Designing a minibinder against a retroviral aspartyl protease

A surface that mixes exposed hydrocarbon with charged and hydrogen-bonding groups asks two things of a binder: it must cover the nonpolar patches closely, and it must leave each polar group either solvated or paired. The site considered here, on a retroviral aspartyl protease from the TACK group, poses this problem across helices, strands and loops. All structures and effects described below are predictions, and none rests on a binding experiment.

The target sequence, possibly one domain of the protein, is: MGVFRVKAKVWNPRDRDKAVVVELLVDTGATYTVLPTSLLKSLNVEPIRMVKLRLADNRVIERPLGEVGIEIIDRYVSATPVVFGEEGVYLLGAVTMGSLLLSLCPYSLAFSSIAL

The starting design, a minibinder of 64 residues, is: SSEKKARLFIKFLDEFAMENRNKFKKVYREGGKEGIKRYIESDEFLELFRKRLRKAFAEIAKVN

Folding the sequences together gives this model.
């Protein structure tokens, strides 16, 4: 399969003024977005729970999970789950992608909300 | 061009949202915002989304 990366702006939901730009690998197999632990700590992101992750070699590990804001081009989500990962790991997960698609332009949200 | 790929990725998200808008409306009607959050984390959504993304992924990755 092809591999591609996207630039993303990432911030702590509790401190939007502090943001960084990273490149995330679009990963069809990752449930959660993963960022390096050192990066998340530098943004003062705090873990809220532990999650189990299945690695590519089928090992299962546990990692802390927190939340970040993410923006790609003109789409953003103000808080999405993020795993405290190993250094050098920058993955865009399916939950974050799902949140981005549901935060799309006001017209798309208006159609989704019209029945309410 | 990494920016071009990102724009195509966002276009894919828009297309997926429109293709599945009736499902999203039904989920929202039945469970509100919490229902939507449960749905996008569900195996049903993740399998559907991953399958559709994999097709778009091959096309986006080829763009120079």

The binder's first helix stretches from the target's strands, around Phe4 and Ile73, to the target's helical Leu101 and Leu102. Its second helix lies against target Val95 and Gly98, and its third crosses target Met97 and Thr28 to reach the target's amino terminus. Each mutant is made from the best design so far and compared with it, and mutations are carried forward only when the mutant ranks higher.

The F24Y mutation, in the first helix, leaves predicted binding essentially unchanged. Phenylalanine touches target Leu101 and Leu102, whereas tyrosine keeps only Leu101. The added hydroxyl seems tolerated but finds no hydrogen-bonding partner on the target, and the starting design stays in place.

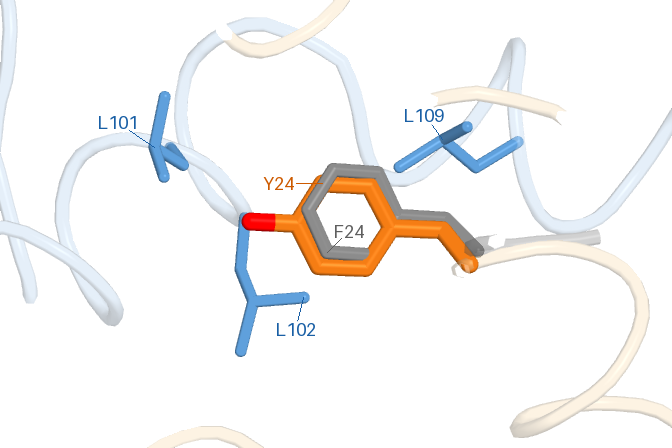
F24Y beside target Leu101, Leu102 and Leu109, with the old side chain in gray, the new one in orange and target residues in blue. The close-ups each come from a single predicted structure, whose polar contacts are dashed; the description keeps to bonds found in a majority of the models.

With I40L, in the second helix, predicted affinity increases greatly. Leucine still lies against target Gly98 and Ser99, though it leaves Leu102. Next door, binder Glu41 moves from target Val95 to form a hydrogen bond with target Tyr32 and a salt bridge with target Arg49. Leucine branches farther from the backbone than isoleucine and generally suits helices better, which may let this helix settle where those polar contacts can form. This mutant becomes the best design so far.

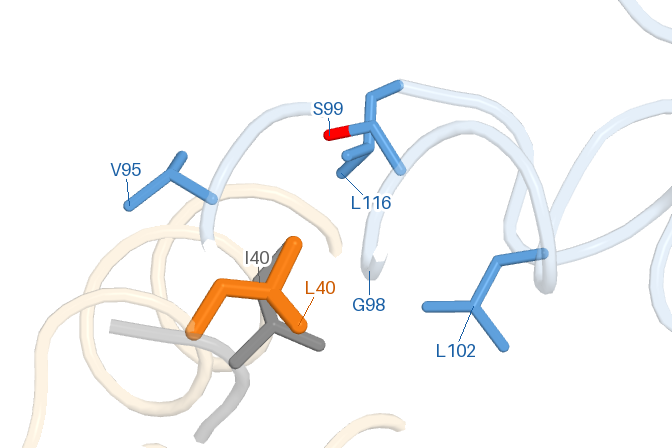
I40L with target Val95, Gly98, Ser99 and Leu102.

The mutant combining F9I and F45L ranks far lower. Beforehand, binder Phe9 meets target Phe4, Leu92 and Met97, while binder Phe45 in the third helix covers target Gly98. The mutant cannot be placed reliably on the target, so there are no new contacts to interpret, and neither mutation can be blamed alone.

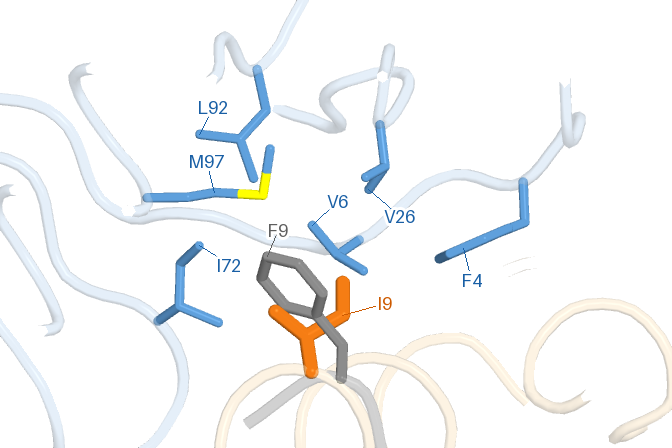
F9I among target Phe4, Val6, Leu92 and Met97.

Pairing L13F with F57N is predicted to weaken binding severely. In the first helix, the larger Phe13 adds target Met97 and Leu100 to the existing Leu101 contact. In the third, Asn57 retains target Val3 and Phe4 but gives up Gly2, Val26 and Thr28, and binder Arg50 loses its hydrogen bond to target Thr31. Replacing a broad ring with a small amide is a plausible cost, although crowding at position 13 could also contribute.

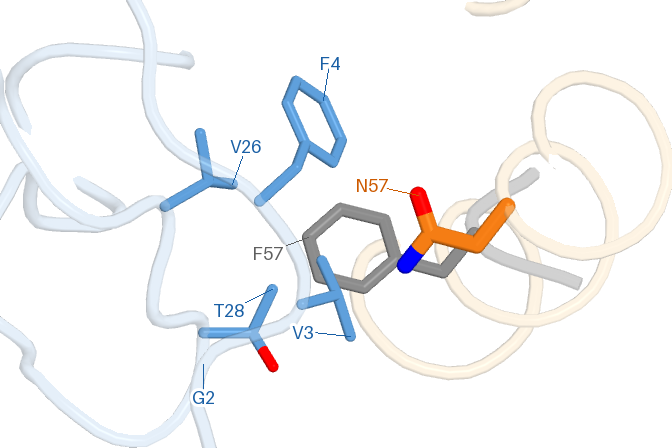
F57N near target Gly2, Val3, Phe4, Val26 and Thr28.

When E41I and F49S are made together, the modelled interface deteriorates. Isoleucine touches target Thr31 but cannot reproduce glutamate's bonds to Tyr32 and Arg49. Serine only grazes the target, where the third-helix phenylalanine covered Ala94, Met97 and Leu101. Polar pairing and hydrophobic burial are lost at once, so their effects cannot be separated.

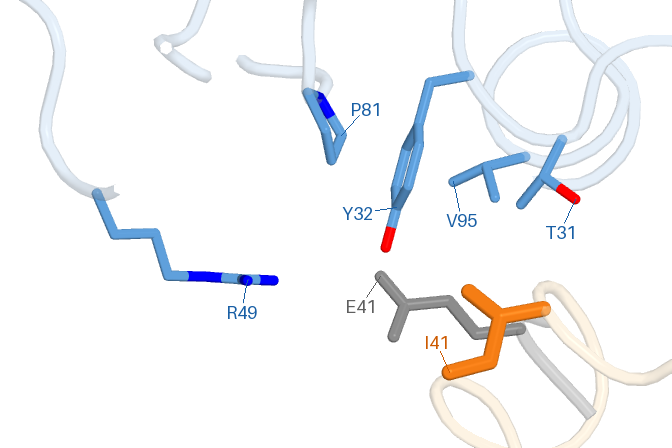
E41I with target Thr31, Tyr32, Arg49 and Val95.

Predicted binding is sharply reduced by F16G. The phenylalanine rests on target Leu101, which glycine hardly reaches, and new contacts from binder Leu13 to target Met97 and Leu100 do not compensate. Removing the ring probably exposes nonpolar surface, and the flexibility of glycine may also loosen the first helix.

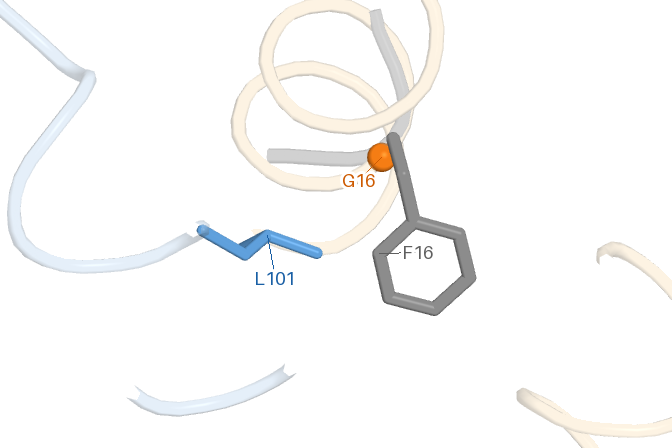
F16G opposite target Leu101.

The I60F mutant, altered near the end of the third helix, ranks lower. Either side chain contacts target Phe4, while binder Ala6 loses touch with target Val6. The bulkier ring may displace the neighbouring helix, but the contacts offer little explanation.

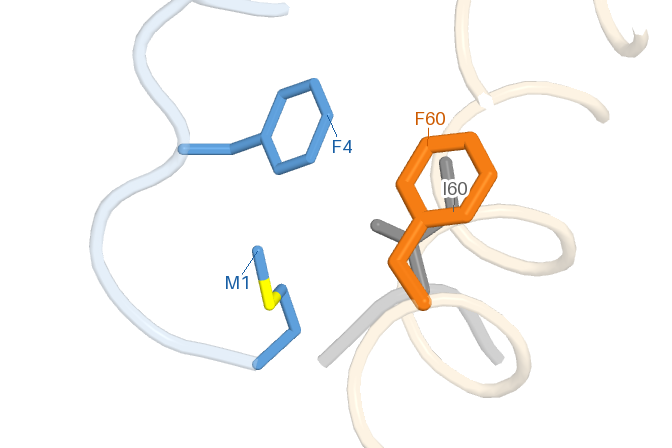
I60F beside target Met1 and Phe4.

With E41L, predicted affinity decreases. Leucine finds target Val95 but forfeits the hydrogen bond to Tyr32 and the salt bridge to Arg49, and binder Arg50 again loses its bond to target Thr31. A nonpolar contact appears to be a poor exchange for the polar pairing available here.

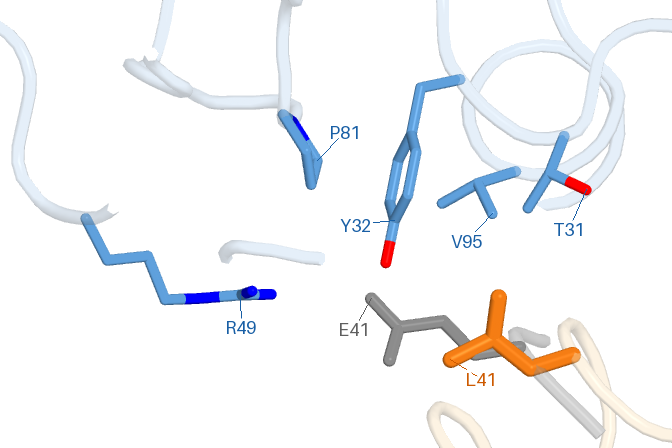
E41L among target Tyr32, Arg49, Pro81 and Val95.

The E41Q mutation also reduces predicted binding. Glutamine has nearly the shape of glutamate, keeps the hydrogen bond to target Tyr32 and touches Val95, but being neutral it forms no salt bridge with Arg49. Together with the leucine result, this points to negative charge as the valuable property at binder position 41.

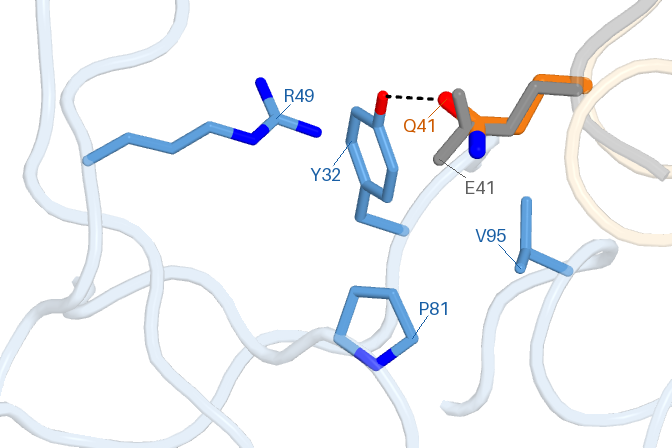
E41Q with target Tyr32, Arg49, Pro81 and Val95.

Reversing a charge in the third helix with R50E is predicted to weaken binding. Arginine donates hydrogen bonds to the backbone of target Thr28 and to Thr31, whereas glutamate stays against Thr28 without making either. The salt bridge between binder Glu41 and target Arg49 disappears too. This loop seems to prefer a long hydrogen-bond donor to a carboxylate.

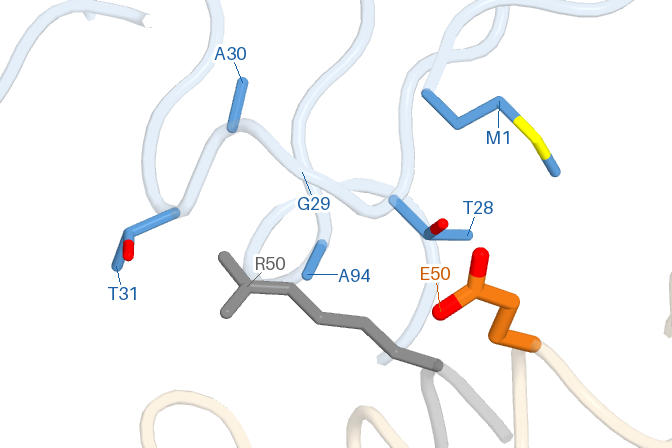
R50E alongside target Thr28, Gly29, Ala30 and Thr31.

The K5V mutant ranks lower. Valine, like lysine, touches target Phe4 from the start of the first helix, yet the distant salt bridge from binder Glu41 to target Arg49 is lost. The local contacts do not account for the result, although valine's weaker tendency to form helices may play a part.

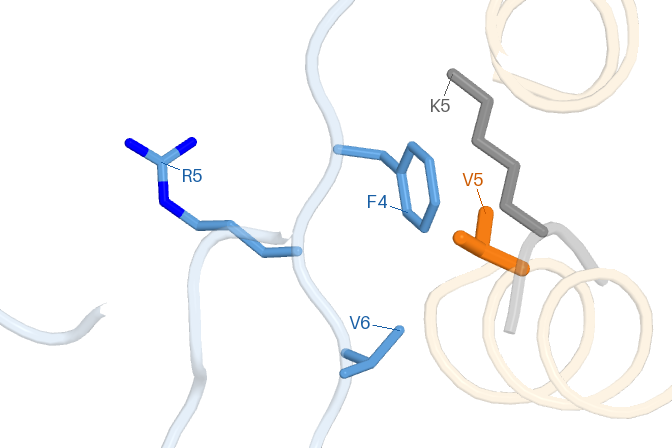
K5V next to target Phe4, Arg5 and Val6.

Under L13E and R54L together, the modelled interface deteriorates. Glu13 stays on target Leu101 and adds a hydrogen bond to its backbone, while Leu54 keeps target Thr28 but lacks arginine's reach to Met1. Binder Glu41 again loses its salt bridge. Burying a carboxylate beside leucine may cost more than a hydrogen bond returns, but neither mutation is tested alone.

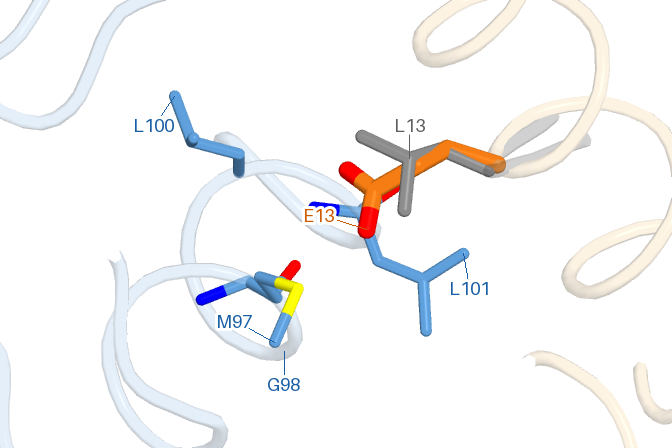
L13E near target Met97, Gly98, Leu100 and Leu101.

Predicted affinity decreases with F24M. Methionine keeps target Leu102 and reaches Phe111, but leaves Leu101. Since tyrosine holds Leu101 and is tolerated, a rigid aromatic ring against that leucine appears to suit this position better than a flexible chain.

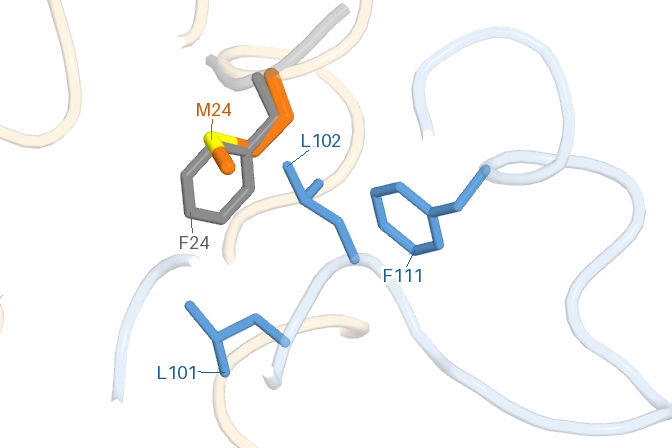
F24M with target Leu101, Leu102 and Phe111.

The A17R mutation, in the first helix, improves predicted binding. Alanine simply touches target Leu101, whereas arginine lies along both Leu101 and Leu102 and donates a hydrogen bond to the Leu101 backbone. Its hydrocarbon stem and polar tip plausibly serve both sides of the local chemistry. Although binder Ala6 loses contact with target Val6, this mutant, carrying I40L and A17R, becomes the best design so far.

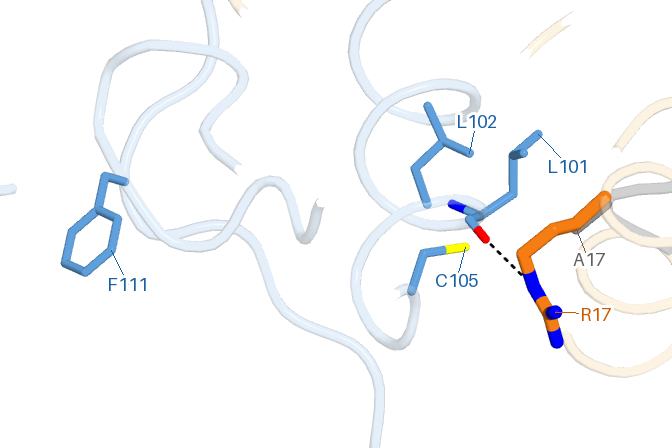
A17R beside target Leu101, Leu102, Cys105 and Phe111.

At the same position, R17W ranks far lower. Tryptophan keeps both target leucines and adds Cys105 and Phe111, but the backbone hydrogen bond is gone. Alanine also lacks that bond, so the size of the drop may additionally reflect an awkward fit of the rigid indole. Touching more of the target does not by itself make a better design.

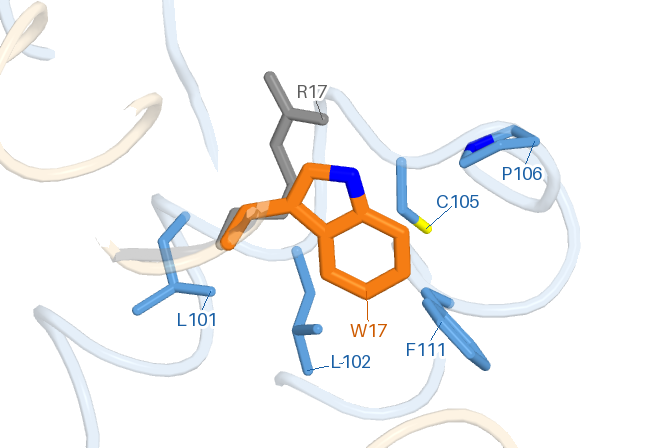
R17W beside target Leu101, Leu102, Cys105 and Phe111.

The L40T mutation is predicted to weaken binding. Threonine touches target Leu102 instead of covering Gly98; binder Glu41 loses its hydrogen bond to target Tyr32, and binder Phe49 leaves target Leu101. Threonine and isoleucine both branch at the beta carbon and both fare worse than leucine, which supports the idea that shape here helps seat the second helix.

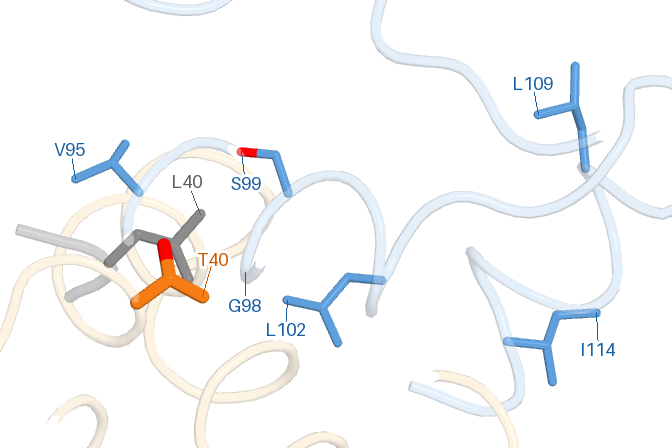
L40T with target Val95, Gly98, Ser99 and Leu102.

With F9L and L53A together, the modelled interface improves. Both side chains shrink: Leu9 keeps target Phe4 but gives up Val26, Leu92 and Met97, and Ala53 only skims target Thr28, where leucine also reached Val26 and Met97. Meanwhile binder Ala6, Leu46 and Phe57 gain contacts with target Val6, Thr31 and Thr28, respectively. Less bulk may let the first and third helices sit more closely on the target, though neither mutation can take the credit alone. Both are kept.

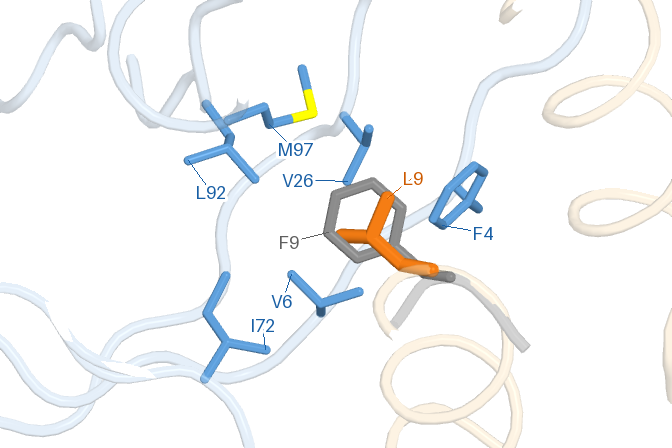
F9L among target Phe4, Val26, Leu92 and Met97.

The best design overall carries F9L, A17R, I40L and L53A. It ranks far higher than the starting design, and its interface is predicted with confidence.

Its sequence is: SSEKKARLLIKFLDEFRMENRNKFKKVYREGGKEGIKRYLESDEFLELFRKRARKAFAEIAKVN

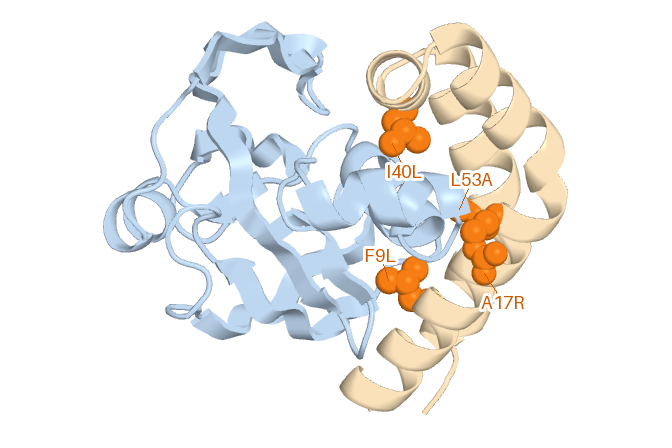
The final complex, with the target in pale blue, the binder in pale orange and the side chains changed by F9L, A17R, I40L and L53A as orange spheres.

Against this target, the predictions favor a binder that covers the helical patch from Gly98 to Leu102 with well-fitted nonpolar groups: leucine at binder position 40, phenylalanine at 16 and an aromatic ring at 24. Binder Phe45 and Phe49 on the same patch, and Phe57 near the target's amino terminus, also seem worth keeping, although their evidence comes only from paired mutations. Around this surface, the predictions favor specific polar partners: glutamate at 41 for target Tyr32 and Arg49, arginine at 50 for the loop at target Thr28, and arginine at 17 for the backbone of target Leu101.

They disfavor removing the charge at binder position 41 or reversing it at 50, beta-branched residues at 40, valine at 5, glycine at 16 and methionine at 24. Extra bulk is no dependable gain, since tryptophan at 17 and phenylalanine at 60 both rank lower, while the smaller pair of leucine at 9 and alanine at 53 ranks higher.